Side-chain swaps in a nanobody modelled against a YgjP-like metallopeptidase domain

A binder at this site faced a mixed chemical problem: aliphatic side chains on helices and loops lay among charged residues and exposed backbone groups, whose polar atoms are costly to bury without a partner. The target was a YgjP-like metallopeptidase domain-containing protein from the Patescibacteria group. Nothing was measured at the bench; both the structures and the effect of each swap came from a predictive model.

Target sequence: MDSNPYAPQGLARFRHRAKHLVLSRLAHYNALYGFRWERVSIRDQRTRWGSCSSTGTLSFNWRIAVIPAELADYVIVHELCHLKHLDHSSDFWAMVERAIPHHRACRRALRQIDRLIASRV

Starting nanobody: DVQLQASGGGSVQAGGSLRLSCVASQNIISISILGWYRQVPGSQRERVALIVGELIKYAGSVEGRFTISRDNAKNSIYLQMNNLKPEDSAVYYCRALFSSDYWGQGTQVTVSS

The two are predicted to dock like this:
């Protein structure tokens, strides 16, 4: 039985998939940065793809598991870099760019995907 | 620079099927927002289907009849069109959007009663 991410039982499976993806990709990218985080949380918030609290909780939208891998990586690196810089200064973006040189294009694409998810077509 | 080459259009009877193909000249399919659009003369181009990652959306008028897909290895996107109706007649355009917005040249679909 194929699961639909928008069916109730499908959401739980995509949350597990998202957490596995995020933990794997965090470990991969953190070889470059050497940061520490306290917790990873998978959320169902339509207003953002990820966040980083001042206490070191990295949170990610479960949809990170179903978008293109390059965009998921951008979100993961973005939140990882917030462990060093909580703002969006030039220093923050320089850090993101070390791993994701085309981060501006990734951000634009994620906005378009947000609009597609919100629209009925 | 990236070029999209659309093909697979033609003439069919109502109830028939066609498969449209769109080949990109470079490897951009896996990361792009991909779509098929259609246009009849005198009207605006309308969105028919979109795919990005595992997310797919269809226009209500084609849902259940059309299927969008991609093959990353072949730099291609497809539109399988089943149970075609005369109102599906149009020029069909593929689109790939990421850092830049690329459009195919179009392929004509004509459905006769």
């Amino acid at each position: 039985m194929d699961s639909n991410p928008y069916a109730p039982q499908g959401l739980a499976r995509f949350r597990h998939r998202a957490k596995h993806l995020v933990l794997s990709r965090l470990a991969h990218y953190n070889a470059l940065y050497g940061f520490r985080w306290e917790r990873v949380s998978i959320r169902d918030q339509r207003t953002r793809w990820g966040s980083c609290s001042s206490t070191g909780t990295l949170s990610f939208n479960w949809r990170i598991a179903v978008i293109p891998a390059e965009l998921a990586d951008y979100v993961i690196v973005h939140e990882l870099c917030h462990l060093k810089h909580l703002d969006h200064s030039s220093d923050f973006w320089a850090m993101v760019e070390r791993a994701i040189p085309h981060h501006r294009a990734c951000r634009r694409a994620l906005r378009q995907i947000d609009r597609l998810i919100a629209s009925r077509v | 620079d990236v070029q999209l080459q659309a093909s697979g259009g033609g003439s069919v009877q109502a109830g028939g099927s066609l498969r449209l193909s769109c080949v990109a000249s470079q490897n951009i399919i896996s990361i792009s927002i991909l779509g098929w659009y259609r246009q009849v003369p005198g009207s605006q181009r309308e969105r028919v289907a979109l795919i990005v990652g595992e997310l797919i959306k269809y226009a209500g008028s084609v849902e259940g009849r059309f299927t969008i897909s991609r093959d990353n290895a072949k730099n291609s996107i497809y539109l399988q069109m089943n149970n075609l109706k005369p109102e599906d007649s149009a020029v069909y355009y593929c689109r790939a959007l990421f850092s830049s917005d690329y459009w195919g040249q179009g392929t004509q679909v004509t459905v006769s009663s």

Residues were numbered sequentially along each chain, without an antibody numbering scheme. In the starting nanobody's CDR1, Ile31 rested on target Glu70, and Ile33 on target Gln112 and Ile113. CDR2 reached target Arg17, Val66, Pro68, Ile113 and Leu116, while CDR3 met target Leu71 and residues from His102 to Gln112. Each variant was built on and compared with the working design, the best sequence up to that point.

The swap G53T, in CDR2, greatly reduced predicted binding. Binder Gly53 had only grazed target Val66, Ile67 and Pro68, and with threonine there the nanobody could not be placed reliably. Glycine fits tight spaces and permits unusual backbone angles, and a branched residue may have interfered with either property.

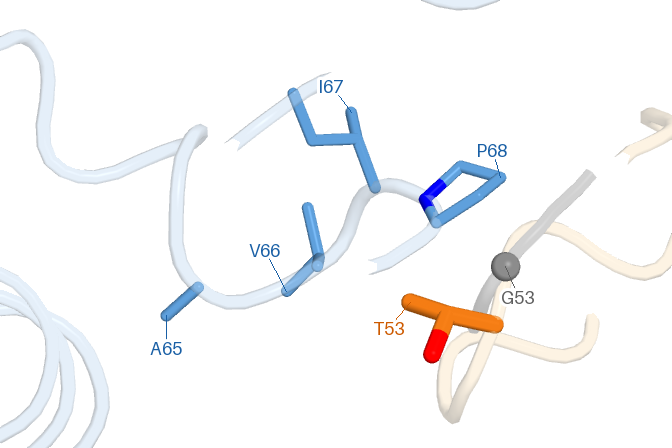
G53T beside target Ala65, Val66, Ile67 and Pro68, with the old side chain in gray, the new one in orange and target residues in blue. Here and below, any dashes link polar atoms that lie close in one sampled model; the text goes by what most predictions agree on, which may be fewer bonds.

With Y58D, also in CDR2, the modelled interaction got weaker. Binder Tyr58 had made only marginal contact with target Val121, and the aspartate variant had no dependable binding geometry. So faint an original contact did not explain the loss.

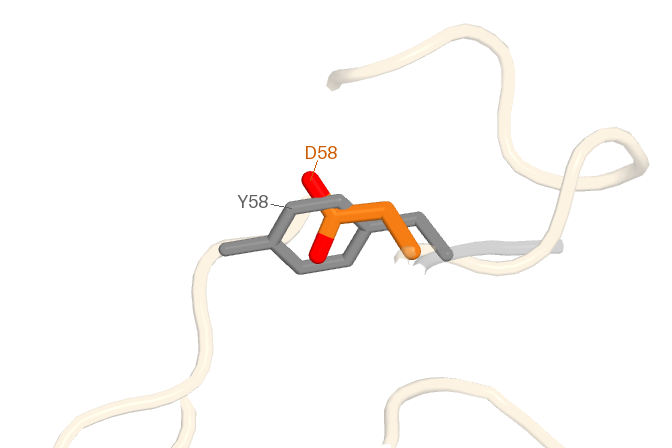
Y58D laid onto the earlier design's pose, with no target residue near enough to draw.

Y58N left predicted binding essentially unchanged. Asparagine made no consistent contact with the target, so the tyrosine's brush with target Val121 appeared dispensable. Because asparagine and aspartate are similar in size, the earlier penalty probably came from the negative charge more than from removing the ring. Tyr58 was retained.

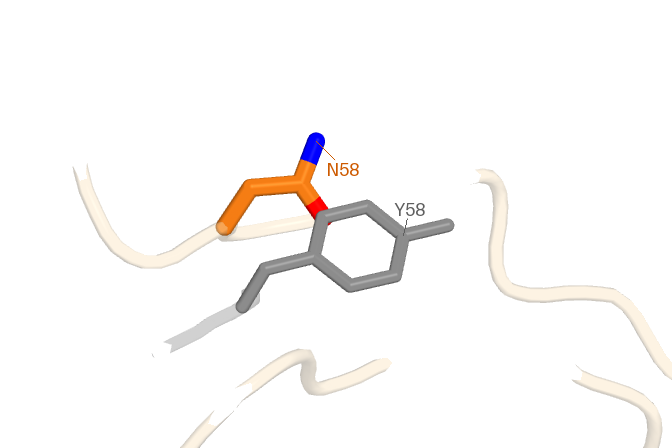
Y58N, with no target residue within drawing distance.

The modelled interface deteriorated sharply with G53N. The glycine's light contact with target Val66 to Pro68 gave way to an uncertain placement of the binder. Asparagine can often adopt backbone angles otherwise typical of glycine, so the result suggested that space was limiting.

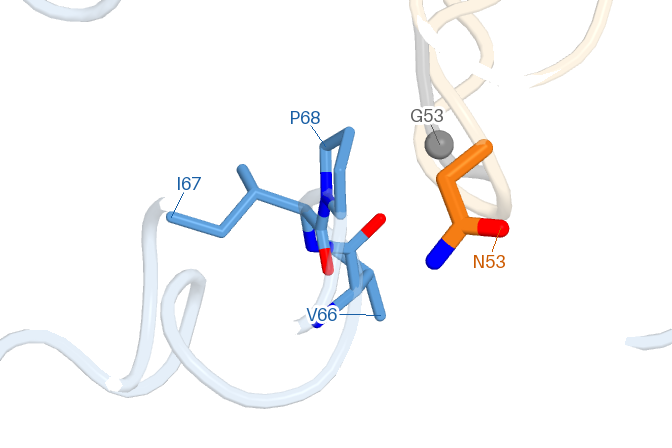
G53N with target Val66, Ile67 and Pro68.

G53I made the modelled interaction much weaker. No reliable complex emerged, although the target residues next to the glycine, Val66, Ile67 and Pro68, were all nonpolar. Matching their chemistry apparently could not make up for the bulk or stiffness of isoleucine.

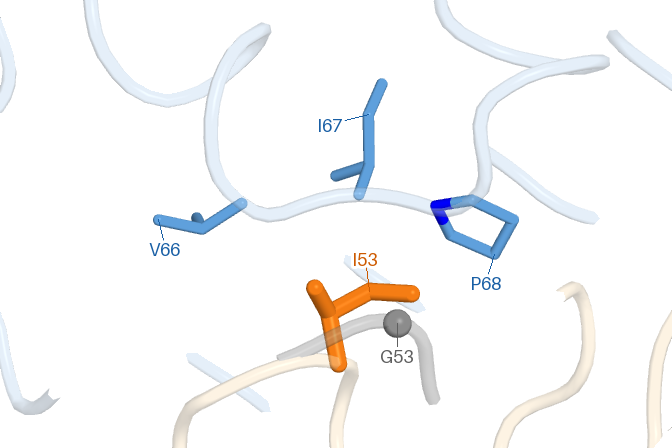
G53I next to target Val66, Ile67 and Pro68.

Under G53Q, predicted binding fell steeply. The longer, more flexible amide likewise gave no trustworthy arrangement against target Val66 to Pro68. Polar and nonpolar replacements had fared alike, consistent with a turn that needed glycine's small size or backbone freedom.

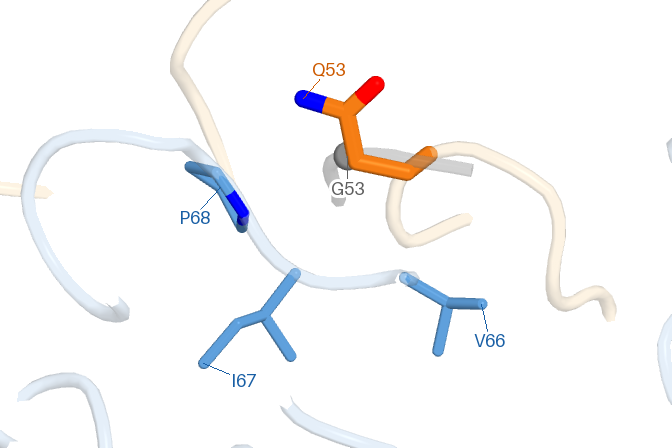
G53Q alongside target Val66, Ile67 and Pro68.

K57I, in CDR2, caused a large deterioration of the modelled interface. Binder Lys57 had formed a hydrogen bond to the backbone of target Leu116, whereas the variant could not be positioned with confidence. An isoleucine side chain has no hydrogen-bond donor and may have left that backbone group without a partner.

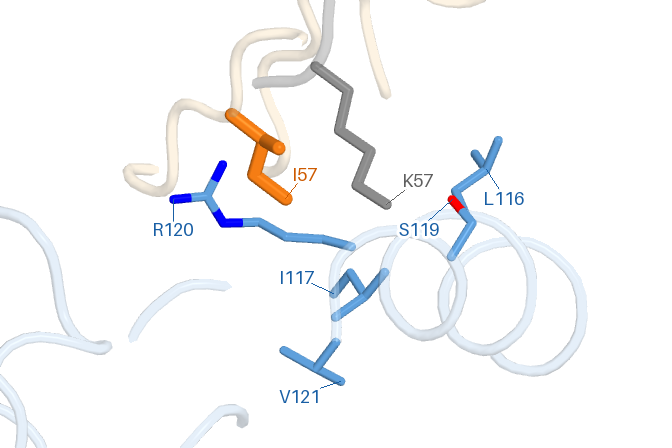
K57I with target Leu116, Ile117, Ser119, Arg120 and Val121.

Predicted binding was reduced by E54F. In CDR2, Glu54 had formed a salt bridge with target Arg17, and it lay against target Val66, sharing a main-chain hydrogen bond with it. The variant's placement was uncertain. Phenylalanine could in principle preserve the backbone bond and nonpolar contact, which made the missing charge pair a plausible cause.

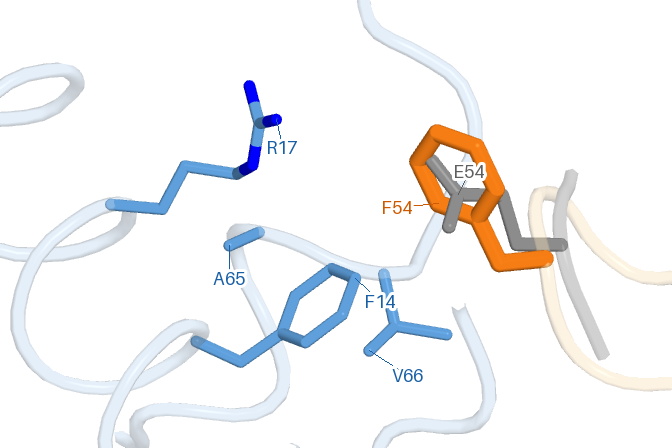
E54F among target Phe14, Arg17, Ala65 and Val66.

L55I, in CDR2, improved predicted binding. Binder Leu55 had rested on target Val66; isoleucine kept that contact and also reached target Ile117, although binder Phe98 lost touch with target Leu71. Moving the branch point nearer the backbone may have given a better fit to this aliphatic patch at the same side-chain volume. The variant became the working design.

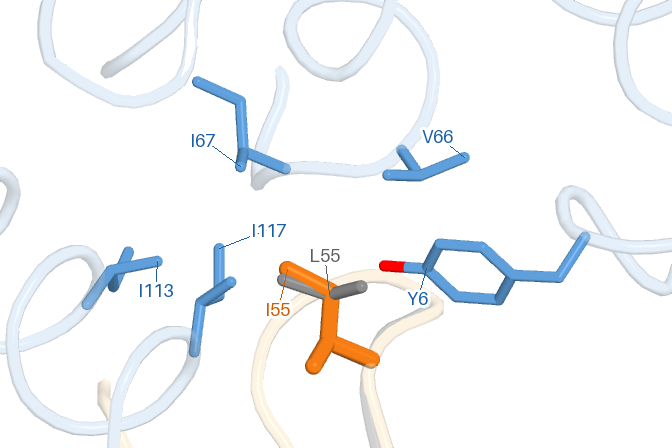
L55I with target Tyr6, Val66, Ile67, Ile113 and Ile117.

When V52I was added, the modelled interface deteriorated. Val52 of CDR2 had sat against target Pro68 and Ile113, and isoleucine exchanged Pro68 for Leu116. Elsewhere, binder Ile55 moved from target Ile117 to Tyr6, binder Ile33 lost target Gln112, and binder Phe98 lost target Ala105. Such scattered changes suggested that one extra carbon in a snug position had shifted the whole nanobody.

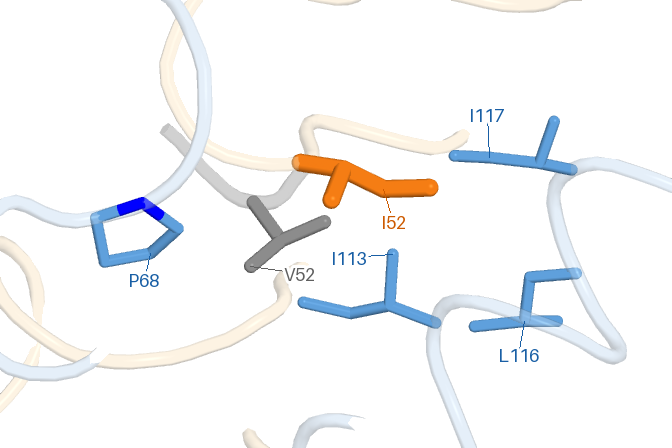
V52I beside target Pro68, Ile113, Leu116 and Ile117.

K57I, repeated on the design carrying Ile55, greatly reduced predicted binding. In this working design, binder Lys57 hydrogen-bonded to the backbone of target Leu116, Ile117 and Ser119 and lay along Val121. Isoleucine again yielded no dependable complex. The lysine seemed suited to the end of the target helix, where backbone carbonyls typically lack partners and favor a positive charge.

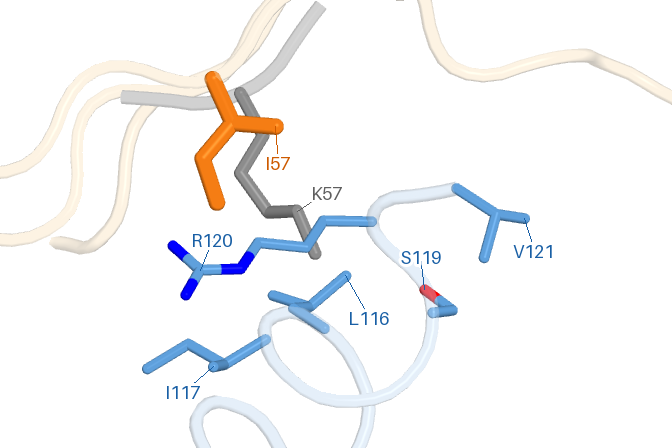
K57I near target Leu116, Ile117, Ser119, Arg120 and Val121.

With K57W, the modelled interaction became far weaker. The lysine's bonds to the target backbone were removed, and no reliable geometry took their place. Tryptophan has a donor of its own, but its rigid, neutral ring probably could not substitute for an ammonium group on a flexible chain.

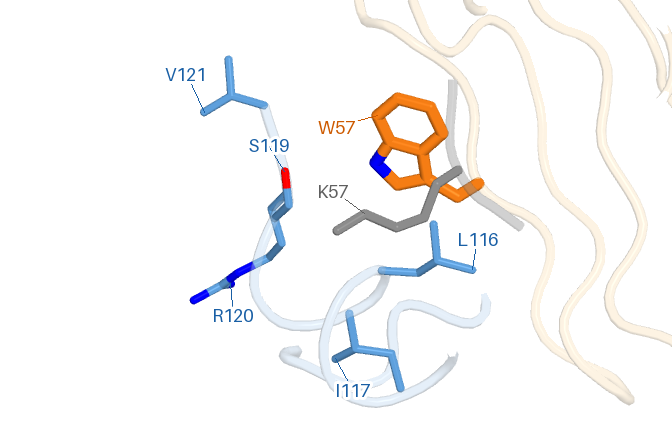
K57W with target Leu116, Ile117, Ser119, Arg120 and Val121.

I55A produced a large drop in predicted binding. Binder Ile55 had spanned target Val66 and Ile117, and the alanine variant could not be docked with any certainty. A methyl group was presumably too short to cover this nonpolar surface, which leucine and isoleucine could both reach.

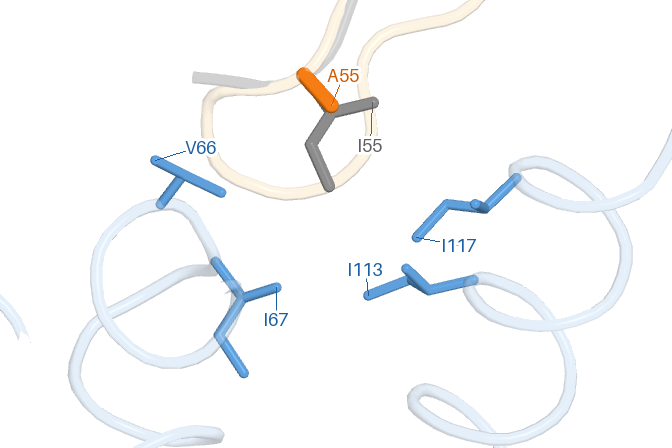
I55A laid onto the earlier design's pose, with target Val66, Ile67, Ile113 and Ile117.

The swap K57D weakened the modelled interaction. Aspartate held no persistent contact where lysine had engaged target Leu116, Ile117, Ser119 and Val121, as expected of a short side chain unable to donate to carbonyls. The contacts did not show why reversing the charge cost less than introducing isoleucine or tryptophan.

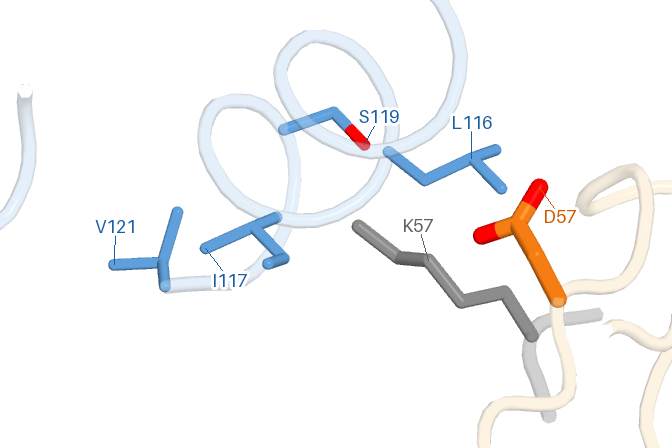
K57D alongside target Leu116, Ile117, Ser119 and Val121.

After F98I, in CDR3, the modelled interface deteriorated severely. Binder Phe98 had covered target Ala105, Cys106 and Ala109, whereas isoleucine merely skimmed target Gln112. Small residues leave a shallow surface on a helix, and a broad ring probably reached and filled it better than a shorter, branched side chain.

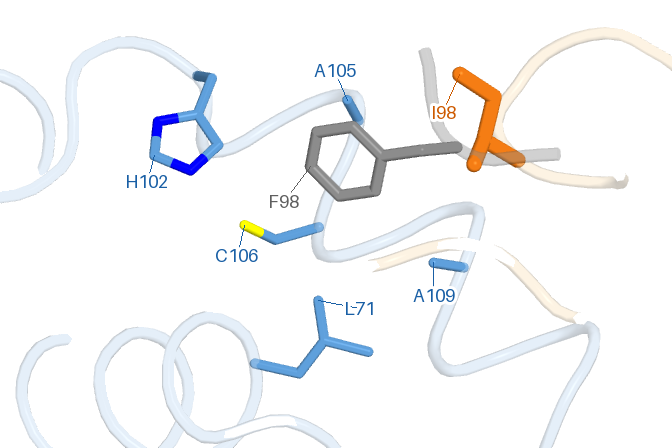
F98I with target Leu71, His102, Ala105, Cys106 and Ala109.

With L50W, in CDR2, the modelled interaction became far stronger. Binder Leu50 had contacted only target Leu116, while tryptophan extended over Leu116, Ile117 and Val121. The nanobody's framework residue Arg47 also came against target Leu116 and gained a hydrogen bond to the Val121 backbone, although binder Ile55 gave up target Ile117. The large indole likely buried more of the nonpolar surface at the target's C-terminal end and may have helped position it for Arg47. The working design now carried L50W/L55I.

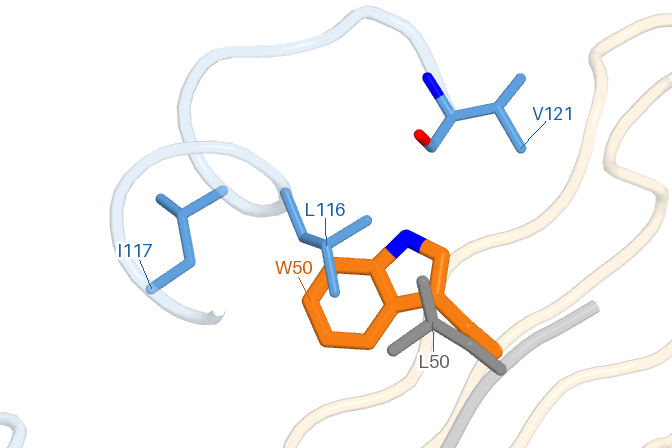
L50W beside target Leu116, Ile117 and Val121.

S30G, in CDR1, made no appreciable difference to predicted binding. Binder Ser30 had lightly touched target Pro68 and Glu70; glycine kept only the faint Pro68 contact, and binder Ile33 picked up target Ala109. The hydroxyl at this peripheral position appeared to contribute little, and the swap was not carried forward.

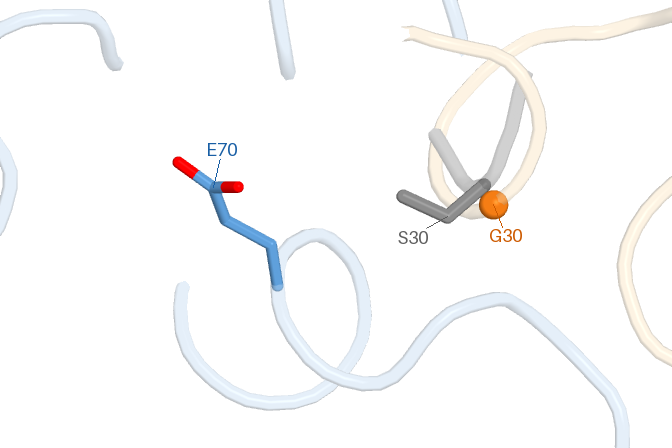
S30G with target Glu70.

Predicted binding was greatly reduced by F98T. Threonine found no stable contact in place of the ring's hold on target Ala105, Cys106 and Ala109, and binder Lys57 lost its hydrogen bond to the backbone of target Leu116. Since nonpolar isoleucine had also fared poorly, the ring's size and shape seemed to matter beyond hydrophobicity alone.

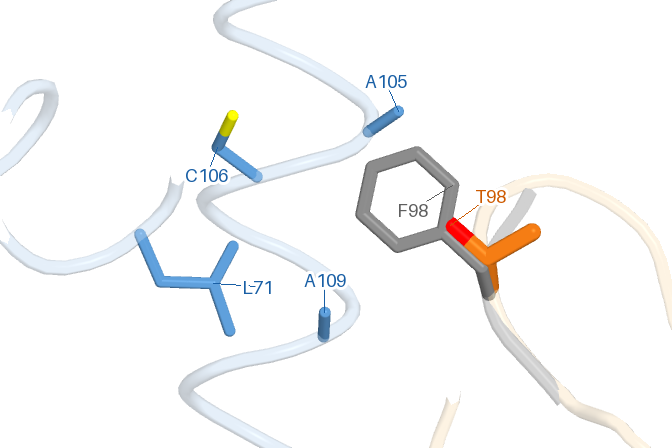
F98T near target Leu71, Ala105, Cys106 and Ala109.

The best design overall was L50W/L55I, with a confidently modelled interface and predicted binding much improved over the starting nanobody.

Final sequence: DVQLQASGGGSVQAGGSLRLSCVASQNIISISILGWYRQVPGSQRERVAWIVGEIIKYAGSVEGRFTISRDNAKNSIYLQMNNLKPEDSAVYYCRALFSSDYWGQGTQVTVSS

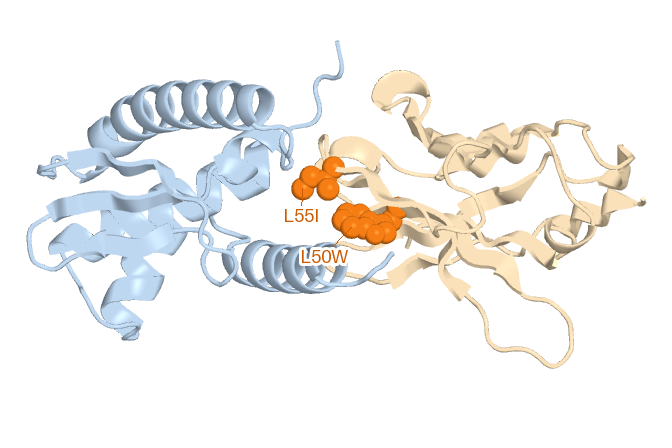
The whole final complex, with the target in pale blue, the binder in pale orange and the side chains changed by L50W/L55I as orange spheres.

Taken together, the predictions favored an interface carried mainly by binder CDR2, with support from CDR3. They preferred a large aromatic at position 50 over target Leu116, Ile117 and Val121, a compact valine at 52 against target Pro68 and Ile113, isoleucine at 55 on target Val66, and phenylalanine at 98 on target Ala105, Cys106 and Ala109. The favored polar partners were glutamate at 54 for target Arg17 and lysine at 57 for the backbone at the end of the target helix. Binder Arg47 also engaged the target's C-terminal end, though it was never varied.

The predictions disfavored every side chain tried in place of binder Gly53, extra bulk at 52, truncation at 55, smaller nonaromatic residues at 98, removal of the charged partners at 54 and 57, and aspartate at 58. Only the peripheral swaps S30G and Y58N left the modelled interaction about where it had been.